Engineer: The target is the NPH3 domain of the Arabidopsis thaliana BTB/POZ domain-containing protein At3g49900: LPAGDFNVVADAVQQRFPRHDLLYRIVDAYVKEHDGEMTEEEKVQICNSIDCDKLSPPLLLHAVQNPKMPLRFIVRAMLQEQLN

The starting design is a 66-residue minibinder: MSLEEFERVKRKGEALKDAAVAALLSQAAGEKSSVVKRRLERKARQVARNITERLSQIEEAYYASQ

The predicted pose of the binder on its target:
């Protein structure tokens, strides 16, 4: 599934669900599966659908440690108010 | 990214590291099983290293952009 098509689906999911734990897990799996095949900008675009406010604390902690995610996403996760 | 935002990220990342390590070590202190206790202590060190590495990457990227 091309990243552009994935982004359309992810954006629709973002608007319909109050929690993004499943969305994060799916995006994480997609990025891992396509490691080496994605540009940094493509990774940034796919991660834009994830609202870090909607991640549970365990997944937010996972996100800030995730070496496969673009640094812009890691920055957003670290700035999240829910990190205590 | 602005200097203010970079300083916030650094501050929050360090606070997160300290909080996560403290929580894992507190769990370890309450464990009766030495195997589970040592696993939690290893996890705490791993979390600290991972967050430190992400912060280092952010710092490198910030200064490269200046």

Where do they meet?

Analyst: Two binder helices cover a largely helical, hydrophobic patch including target Leu61, Val64, Val75, Met78 and Leu79, with polar Gln65 and loops alongside. All structures and outcomes come from comparing computed models, not from measurement. Residues are the binder's unless assigned to the target.

Engineer: Would swapping the starting design for the p.Lys12Tyr, p.Val47His, p.Arg54Leu variant improve predicted binding?

Analyst: No, a large setback is predicted. Originally Lys12 touches target Leu79, Val47 target Gln65, and Arg54 target Gln65, Pro67 and Ile74. The variant has no reliable placement, so the cause is unresolved. The start remains the incumbent, the best design so far.

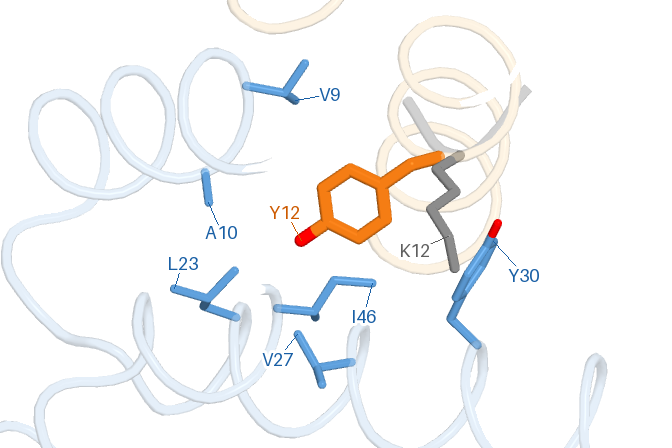
Substitution p.Lys12Tyr, old binder overlaid on the new pose, with the old side chain gray, the new orange, and target residues including Leu23 and Tyr30 blue. Here and below, any dashes link polar atoms that lie close in one sampled model; only those that persist from model to model count as bonds in the text.

Engineer: Judge p.Leu16Met, p.Ile51Thr and p.Leu55Ile together: does modelled binding drop?

Analyst: No, it is predicted to hold steady, and the incumbent stays. Position 16 trades target Leu61 and Leu83 for Leu60, position 51 remains marginal, and Ile55 still meets target Met78.

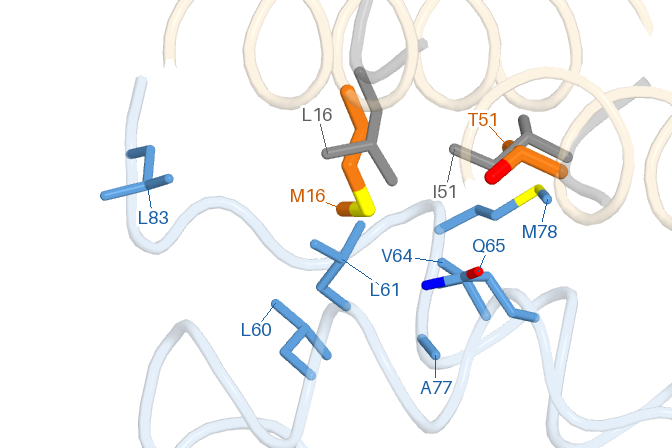
Substitutions p.Leu16Met and p.Ile51Thr with target Leu60, Val64 and Met78.

Engineer: Does p.Ile58Val lose or gain predicted affinity?

Analyst: It loses affinity in the model. This second-helix side chain shortens, keeping target Val75 but exchanging Met78 for Leu71, while Ile58's distant partner in the interface, Ala20, leaves target Leu61. In this design, the new packing may not compensate.

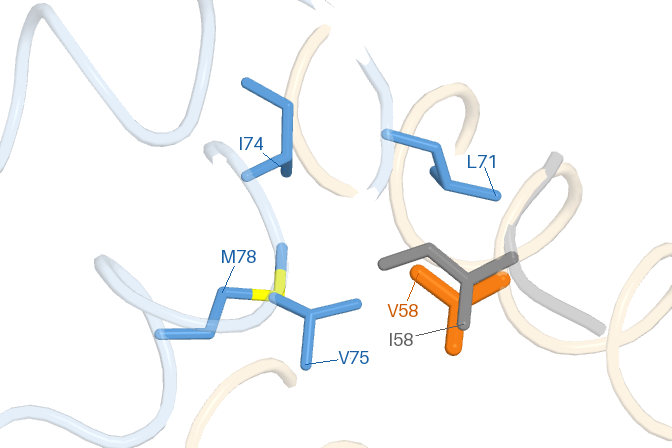
Substitution p.Ile58Val with target Leu71, Val75 and Met78.

Engineer: Would the p.Leu16Met, p.Ala23Ser, p.Ser26Ala variant outcompete the incumbent?

Analyst: Plausibly, by a slight predicted margin, so all three carry forward. On the first helix, flexible Met16 keeps target Leu61 and Val64 and reaches Leu60 instead of Leu83. The other two make no stable contact, but this step cannot apportion credit.

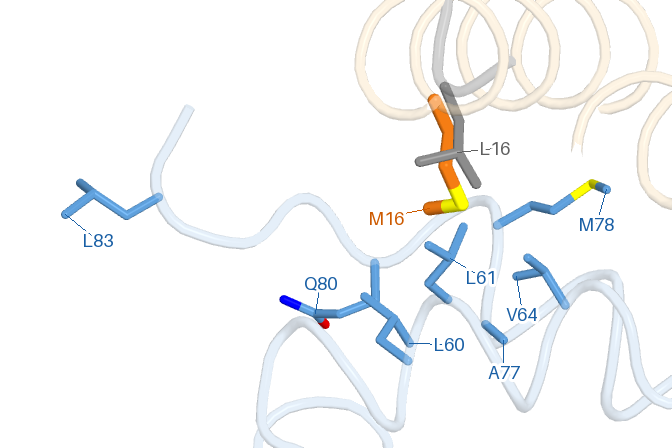
Substitution p.Leu16Met with target Leu60, Leu61 and Val64.

Engineer: Would adopting p.Gly30Ala, p.Ile51Thr and p.Glu53Leu improve the design?

Analyst: No, a setback is predicted. Ile51 now rests against target Val64, a contact that smaller, polar threonine loses. That may be the cost, since positions 30 and 53 lie off the interface.

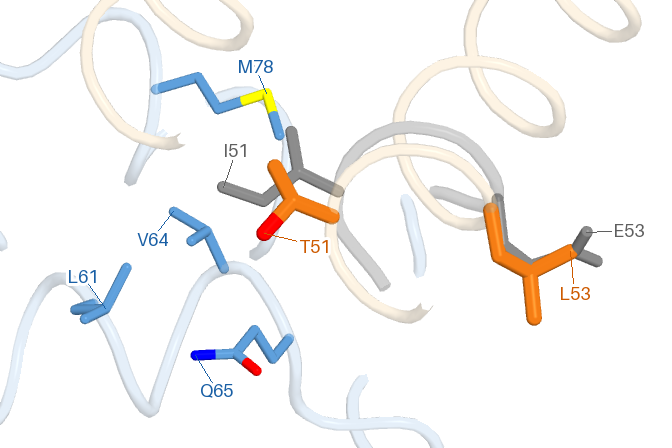
Substitutions p.Ile51Thr and p.Glu53Leu with target Val64, Gln65 and Met78.

Engineer: Judge p.Met16His, p.Asn50Gln and p.Arg54Val: does computed binding drop?

Analyst: Yes, it drops sharply in the prediction, with no trustworthy pose. In the incumbent, Met16 lies among hydrophobic residues, Asn50 hydrogen-bonds to target Gln65, and Arg54 to the backbone of target Asn66 and Met69. Valine's side chain cannot make such bonds, though any of the three substitutions could contribute.

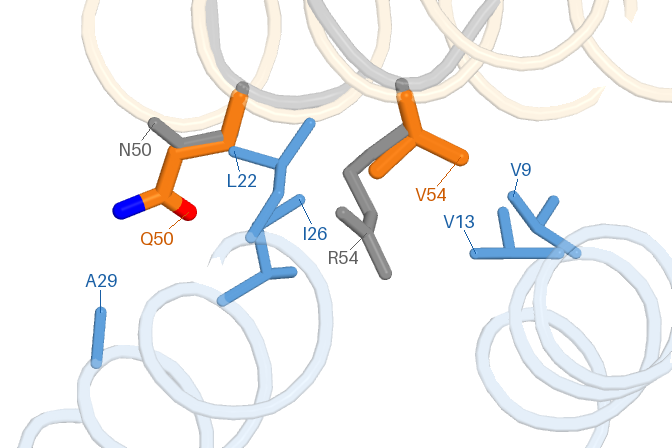
Substitutions p.Arg54Val and p.Asn50Gln, old binder overlaid on the new pose, with target Val13, Leu22 and Ile26.

Engineer: Is affinity expected to fall or rise with p.Asn50Lys, p.Ser56Ala and p.Gln57Glu?

Analyst: It is expected to fall. Lys50 still touches target Gln65 but lacks asparagine's hydrogen bond, a possible cause. Glu57 stays against target Leu71, and position 56 has no lasting contact.

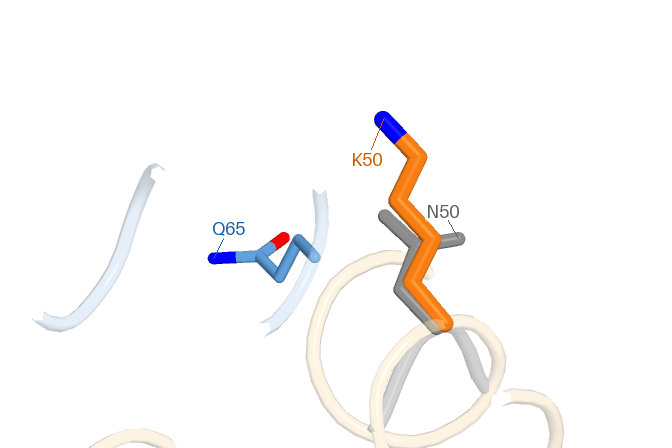
Substitution p.Asn50Lys with target Gln65.

Engineer: Would the p.Val9Met, p.Arg54Phe, p.Ile58Phe variant outcompete the incumbent?

Analyst: No, it is predicted to lose heavily. Val9 and Ile58 both adjoin target Met78, where larger groups might crowd, and phenylalanine cannot replace Arg54's hydrogen bonds. Without a dependable pose, these remain guesses.

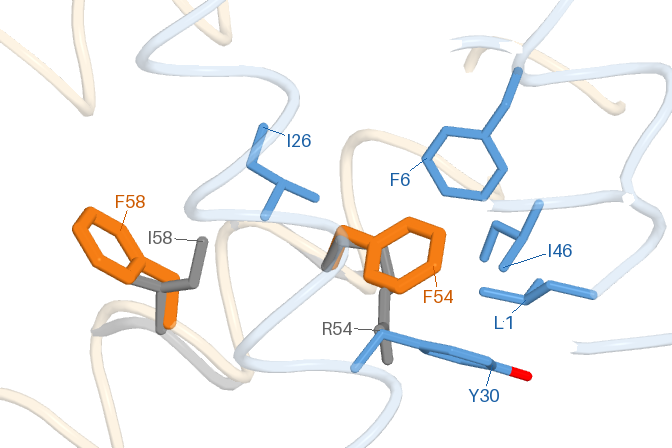
Substitutions p.Arg54Phe and p.Ile58Phe, old binder overlaid on the new pose, with target Phe6, Ile26 and Tyr30.

Engineer: Would switching to p.Val47Gln, p.Asn50Met and p.Gln57Met be an improvement?

Analyst: No, the model gives a major setback. Gln47 still meets target Gln65, but Met50 loses the hydrogen bond there and Met57 only grazes target Leu71. Met16, Ile51 and Arg54 also lose packing, suggesting wider loosening.

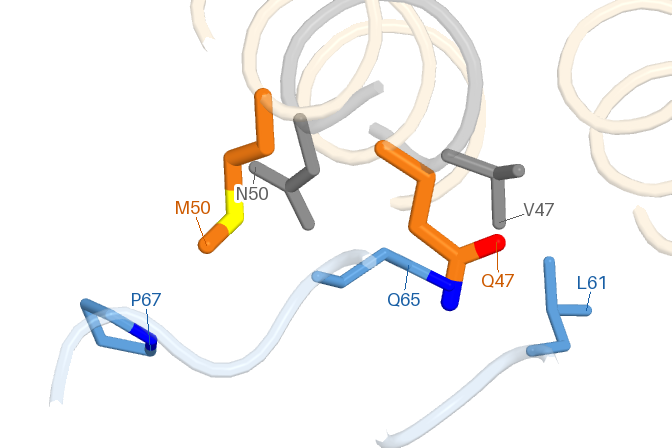
Substitutions p.Asn50Met and p.Val47Gln with target Leu61, Gln65 and Pro67.

Engineer: Judge p.Ala20Leu, p.Leu55Val and p.Ile58Ala: does predicted binding drop?

Analyst: Yes, a steep drop is computed. Leu20 retains target Leu61, but Val55 hardly reaches target Met78, and Ala58 gives up target Val75 and Met78. Shortening both probably leaves that hydrophobic surface poorly covered.

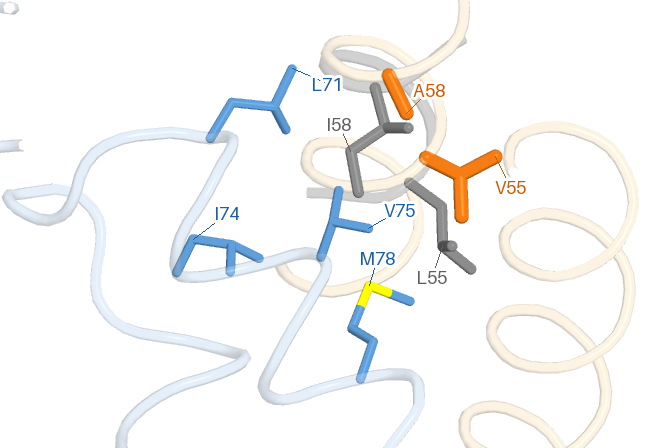
Substitutions p.Ile58Ala and p.Leu55Val with target Leu71, Val75 and Met78.

Engineer: Does the p.Glu4Ala, p.Val47Ile, p.Glu60Arg variant lose or gain modelled affinity?

Analyst: Neither gain nor loss is predicted, so the incumbent stands. Larger Ile47 reaches target Leu61 as well as Gln65, without evident benefit. Positions 4 and 60 stay out of steady contact.

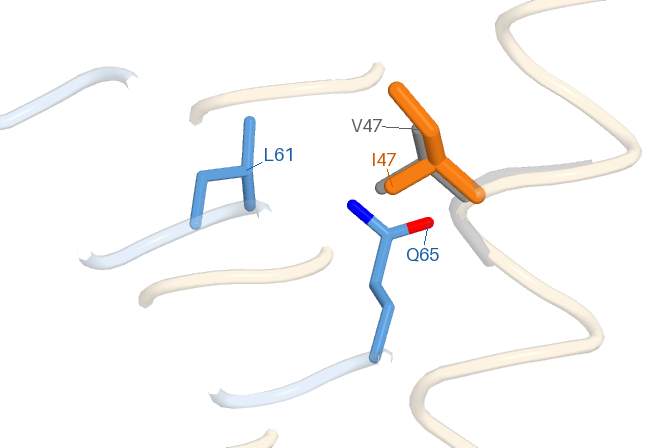
Substitution p.Val47Ile with target Leu61 and Gln65.

Engineer: Would the p.Arg8Leu, p.Val36Arg, p.Ala48Phe variant outcompete the incumbent?

Analyst: Yes, by prediction it plausibly would, and it becomes the incumbent. Leu8 meets target Leu79 as arginine does, perhaps a better hydrophobic match, and Lys12 gains hydrogen bonds to the backbone of target Leu79 and Glu81. Arg36 and Phe48 make no persistent contact but could act indirectly.

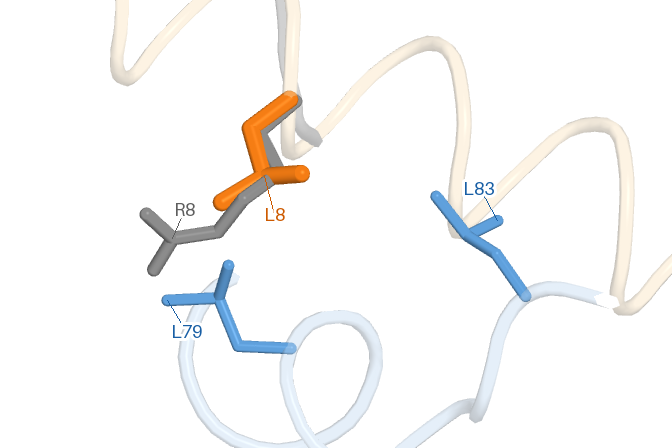
Substitution p.Arg8Leu with target Leu79 and Leu83.

Engineer: Would p.Ile58Val improve this incumbent?

Analyst: No, it is a lateral change in the model and is not kept. Valine again exchanges target Met78 for Leu71. The contacts do not explain why that costs less here.

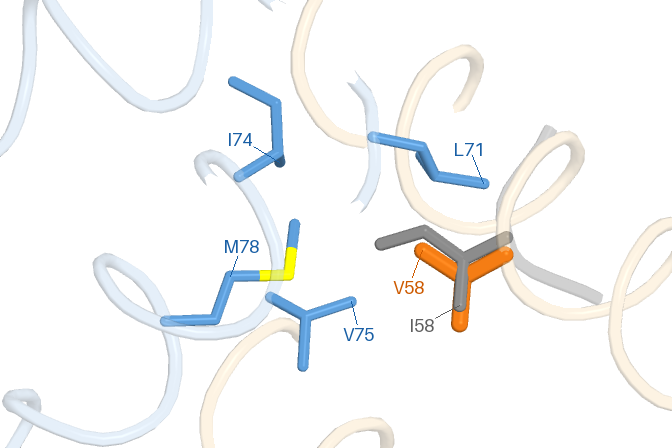
Substitution p.Ile58Val with target Leu71, Val75 and Met78.

Engineer: Judge p.Ile51Thr alone: does expected binding drop?

Analyst: Yes, predicted binding drops greatly. Isoleucine sits against target Val64, which threonine merely brushes, and Val9 and Lys12 lose target Met78. Hydrophobic bulk seems to matter once position 51 is engaged, which would fit the earlier neutral step, where it starts out marginal.

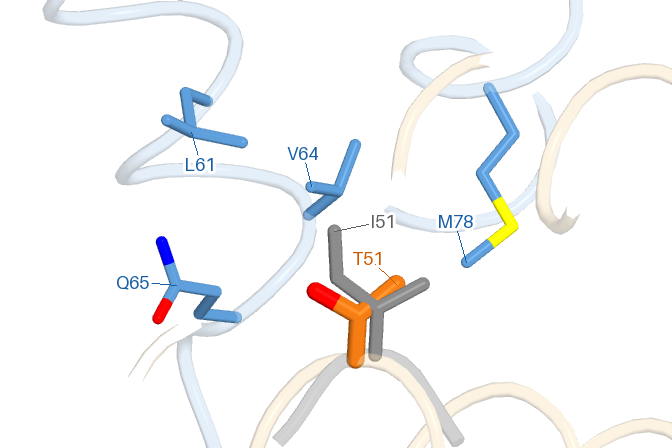
Substitution p.Ile51Thr with target Val64, Gln65 and Met78.

Engineer: Does p.Ala19Arg lose or gain computed affinity?

Analyst: It gains slightly in the prediction and is carried forward. Alanine on the first helix scarcely reaches target Glu81, whereas long, positive arginine forms a salt bridge with that loop residue, the likely benefit.

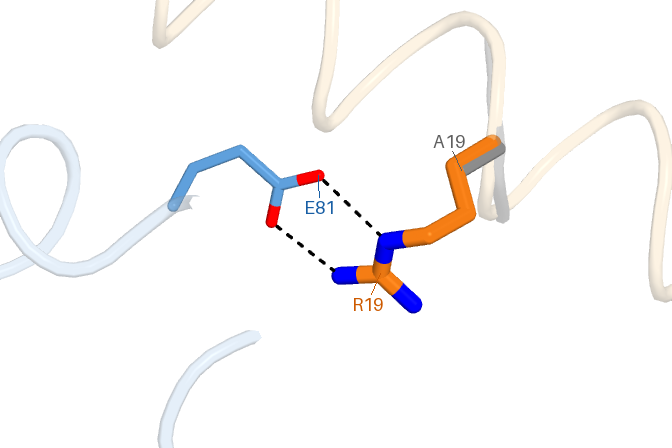
Substitution p.Ala19Arg with target Glu81.

Engineer: Would the p.Ala15Asn variant outcompete the incumbent?

Analyst: Plausibly not; the models look evenly matched, so alanine stays. Asparagine turns a glancing contact into hydrogen bonds with target Glu81 and the Gln82 backbone. Meanwhile Arg54 loses its bond to target Asn66 and its contact with target Ile74, possibly cancelling the gain.

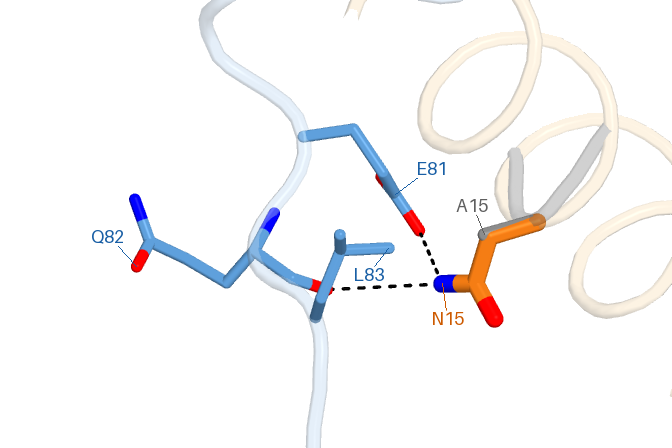
Substitution p.Ala15Asn with target Glu81, Gln82 and Leu83.

Engineer: Would swapping in p.Tyr62Phe improve the design?

Analyst: No, the predicted change is lateral, and tyrosine stays. Neither ring contacts the target consistently, so the hydroxyl appears to matter little.

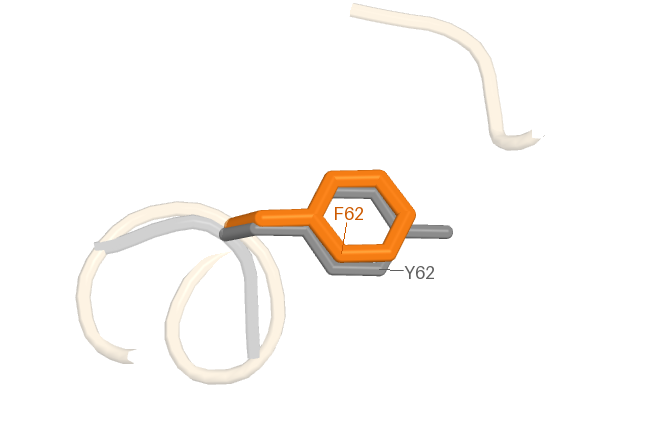
Substitution p.Tyr62Phe, with no target residue near enough to draw.

Engineer: Judge p.Val9Met, p.Met16His and p.Arg54Trp: does modelled binding drop?

Analyst: Yes, a large drop is predicted. The incumbent's Val9 touches target Val75 and Leu79, Met16 covers target Leu60, Leu61 and Val64, and Arg54 bonds to target backbone. Polar histidine and bulky tryptophan may suit these roles poorly, but the variant's placement is too uncertain to tell.

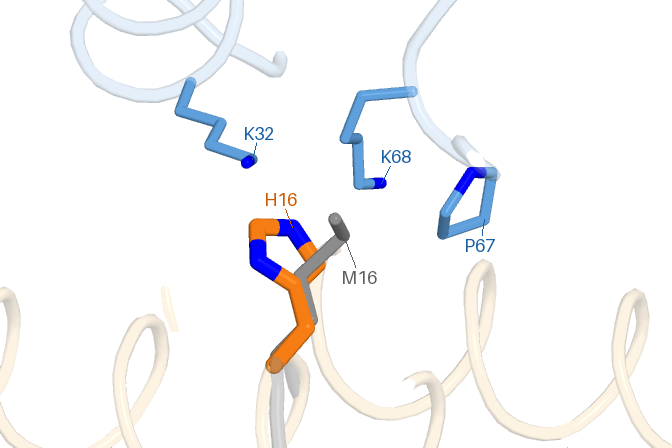
Substitution p.Met16His, old binder overlaid on the new pose, with target Lys32, Pro67 and Lys68.

Engineer: Which design is best overall?

Analyst: The incumbent carrying p.Arg8Leu, p.Leu16Met, p.Ala19Arg, p.Ala23Ser, p.Ser26Ala, p.Val36Arg and p.Ala48Phe is predicted to be far better than the start, with a confidently modelled interface: MSLEEFELVKRKGEAMKDRAVASLLAQAAGEKSSVRKRRLERKARQVFRNITERLSQIEEAYYASQ

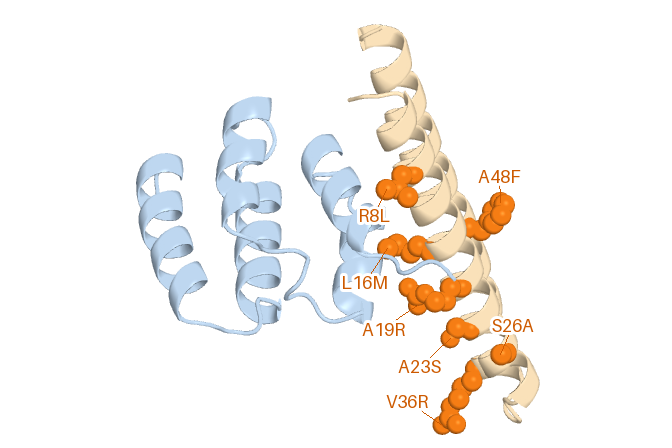
The final complex, target pale blue and binder pale orange, with side chains that differ from the start as orange spheres.

Engineer: What does this target want from a binder?

Analyst: The predictions favor hydrophobic coverage from both helices: Leu8 and Val9 on target Leu79, Met16 and Ile51 on target Val64, and Leu55 and Ile58 on target Met78. Ile51 has the strongest support from a lone substitution.

Around that core, they favor polar side chains with specific partners: Asn50 with target Gln65, Arg19 with target Glu81, and Lys12 and Arg54 donating hydrogen bonds to target backbone. Extra hydrogen bonds do not automatically help.

They disfavor threonine at an engaged position 51 and shortening 55 and 58 together, while valine at 58 is neutral at best. Every variant replacing Asn50 or Arg54, or placing histidine at 16, fares worse. Those changes always come with other substitutions, so their separate costs are unknown, but the predictions favor avoiding them.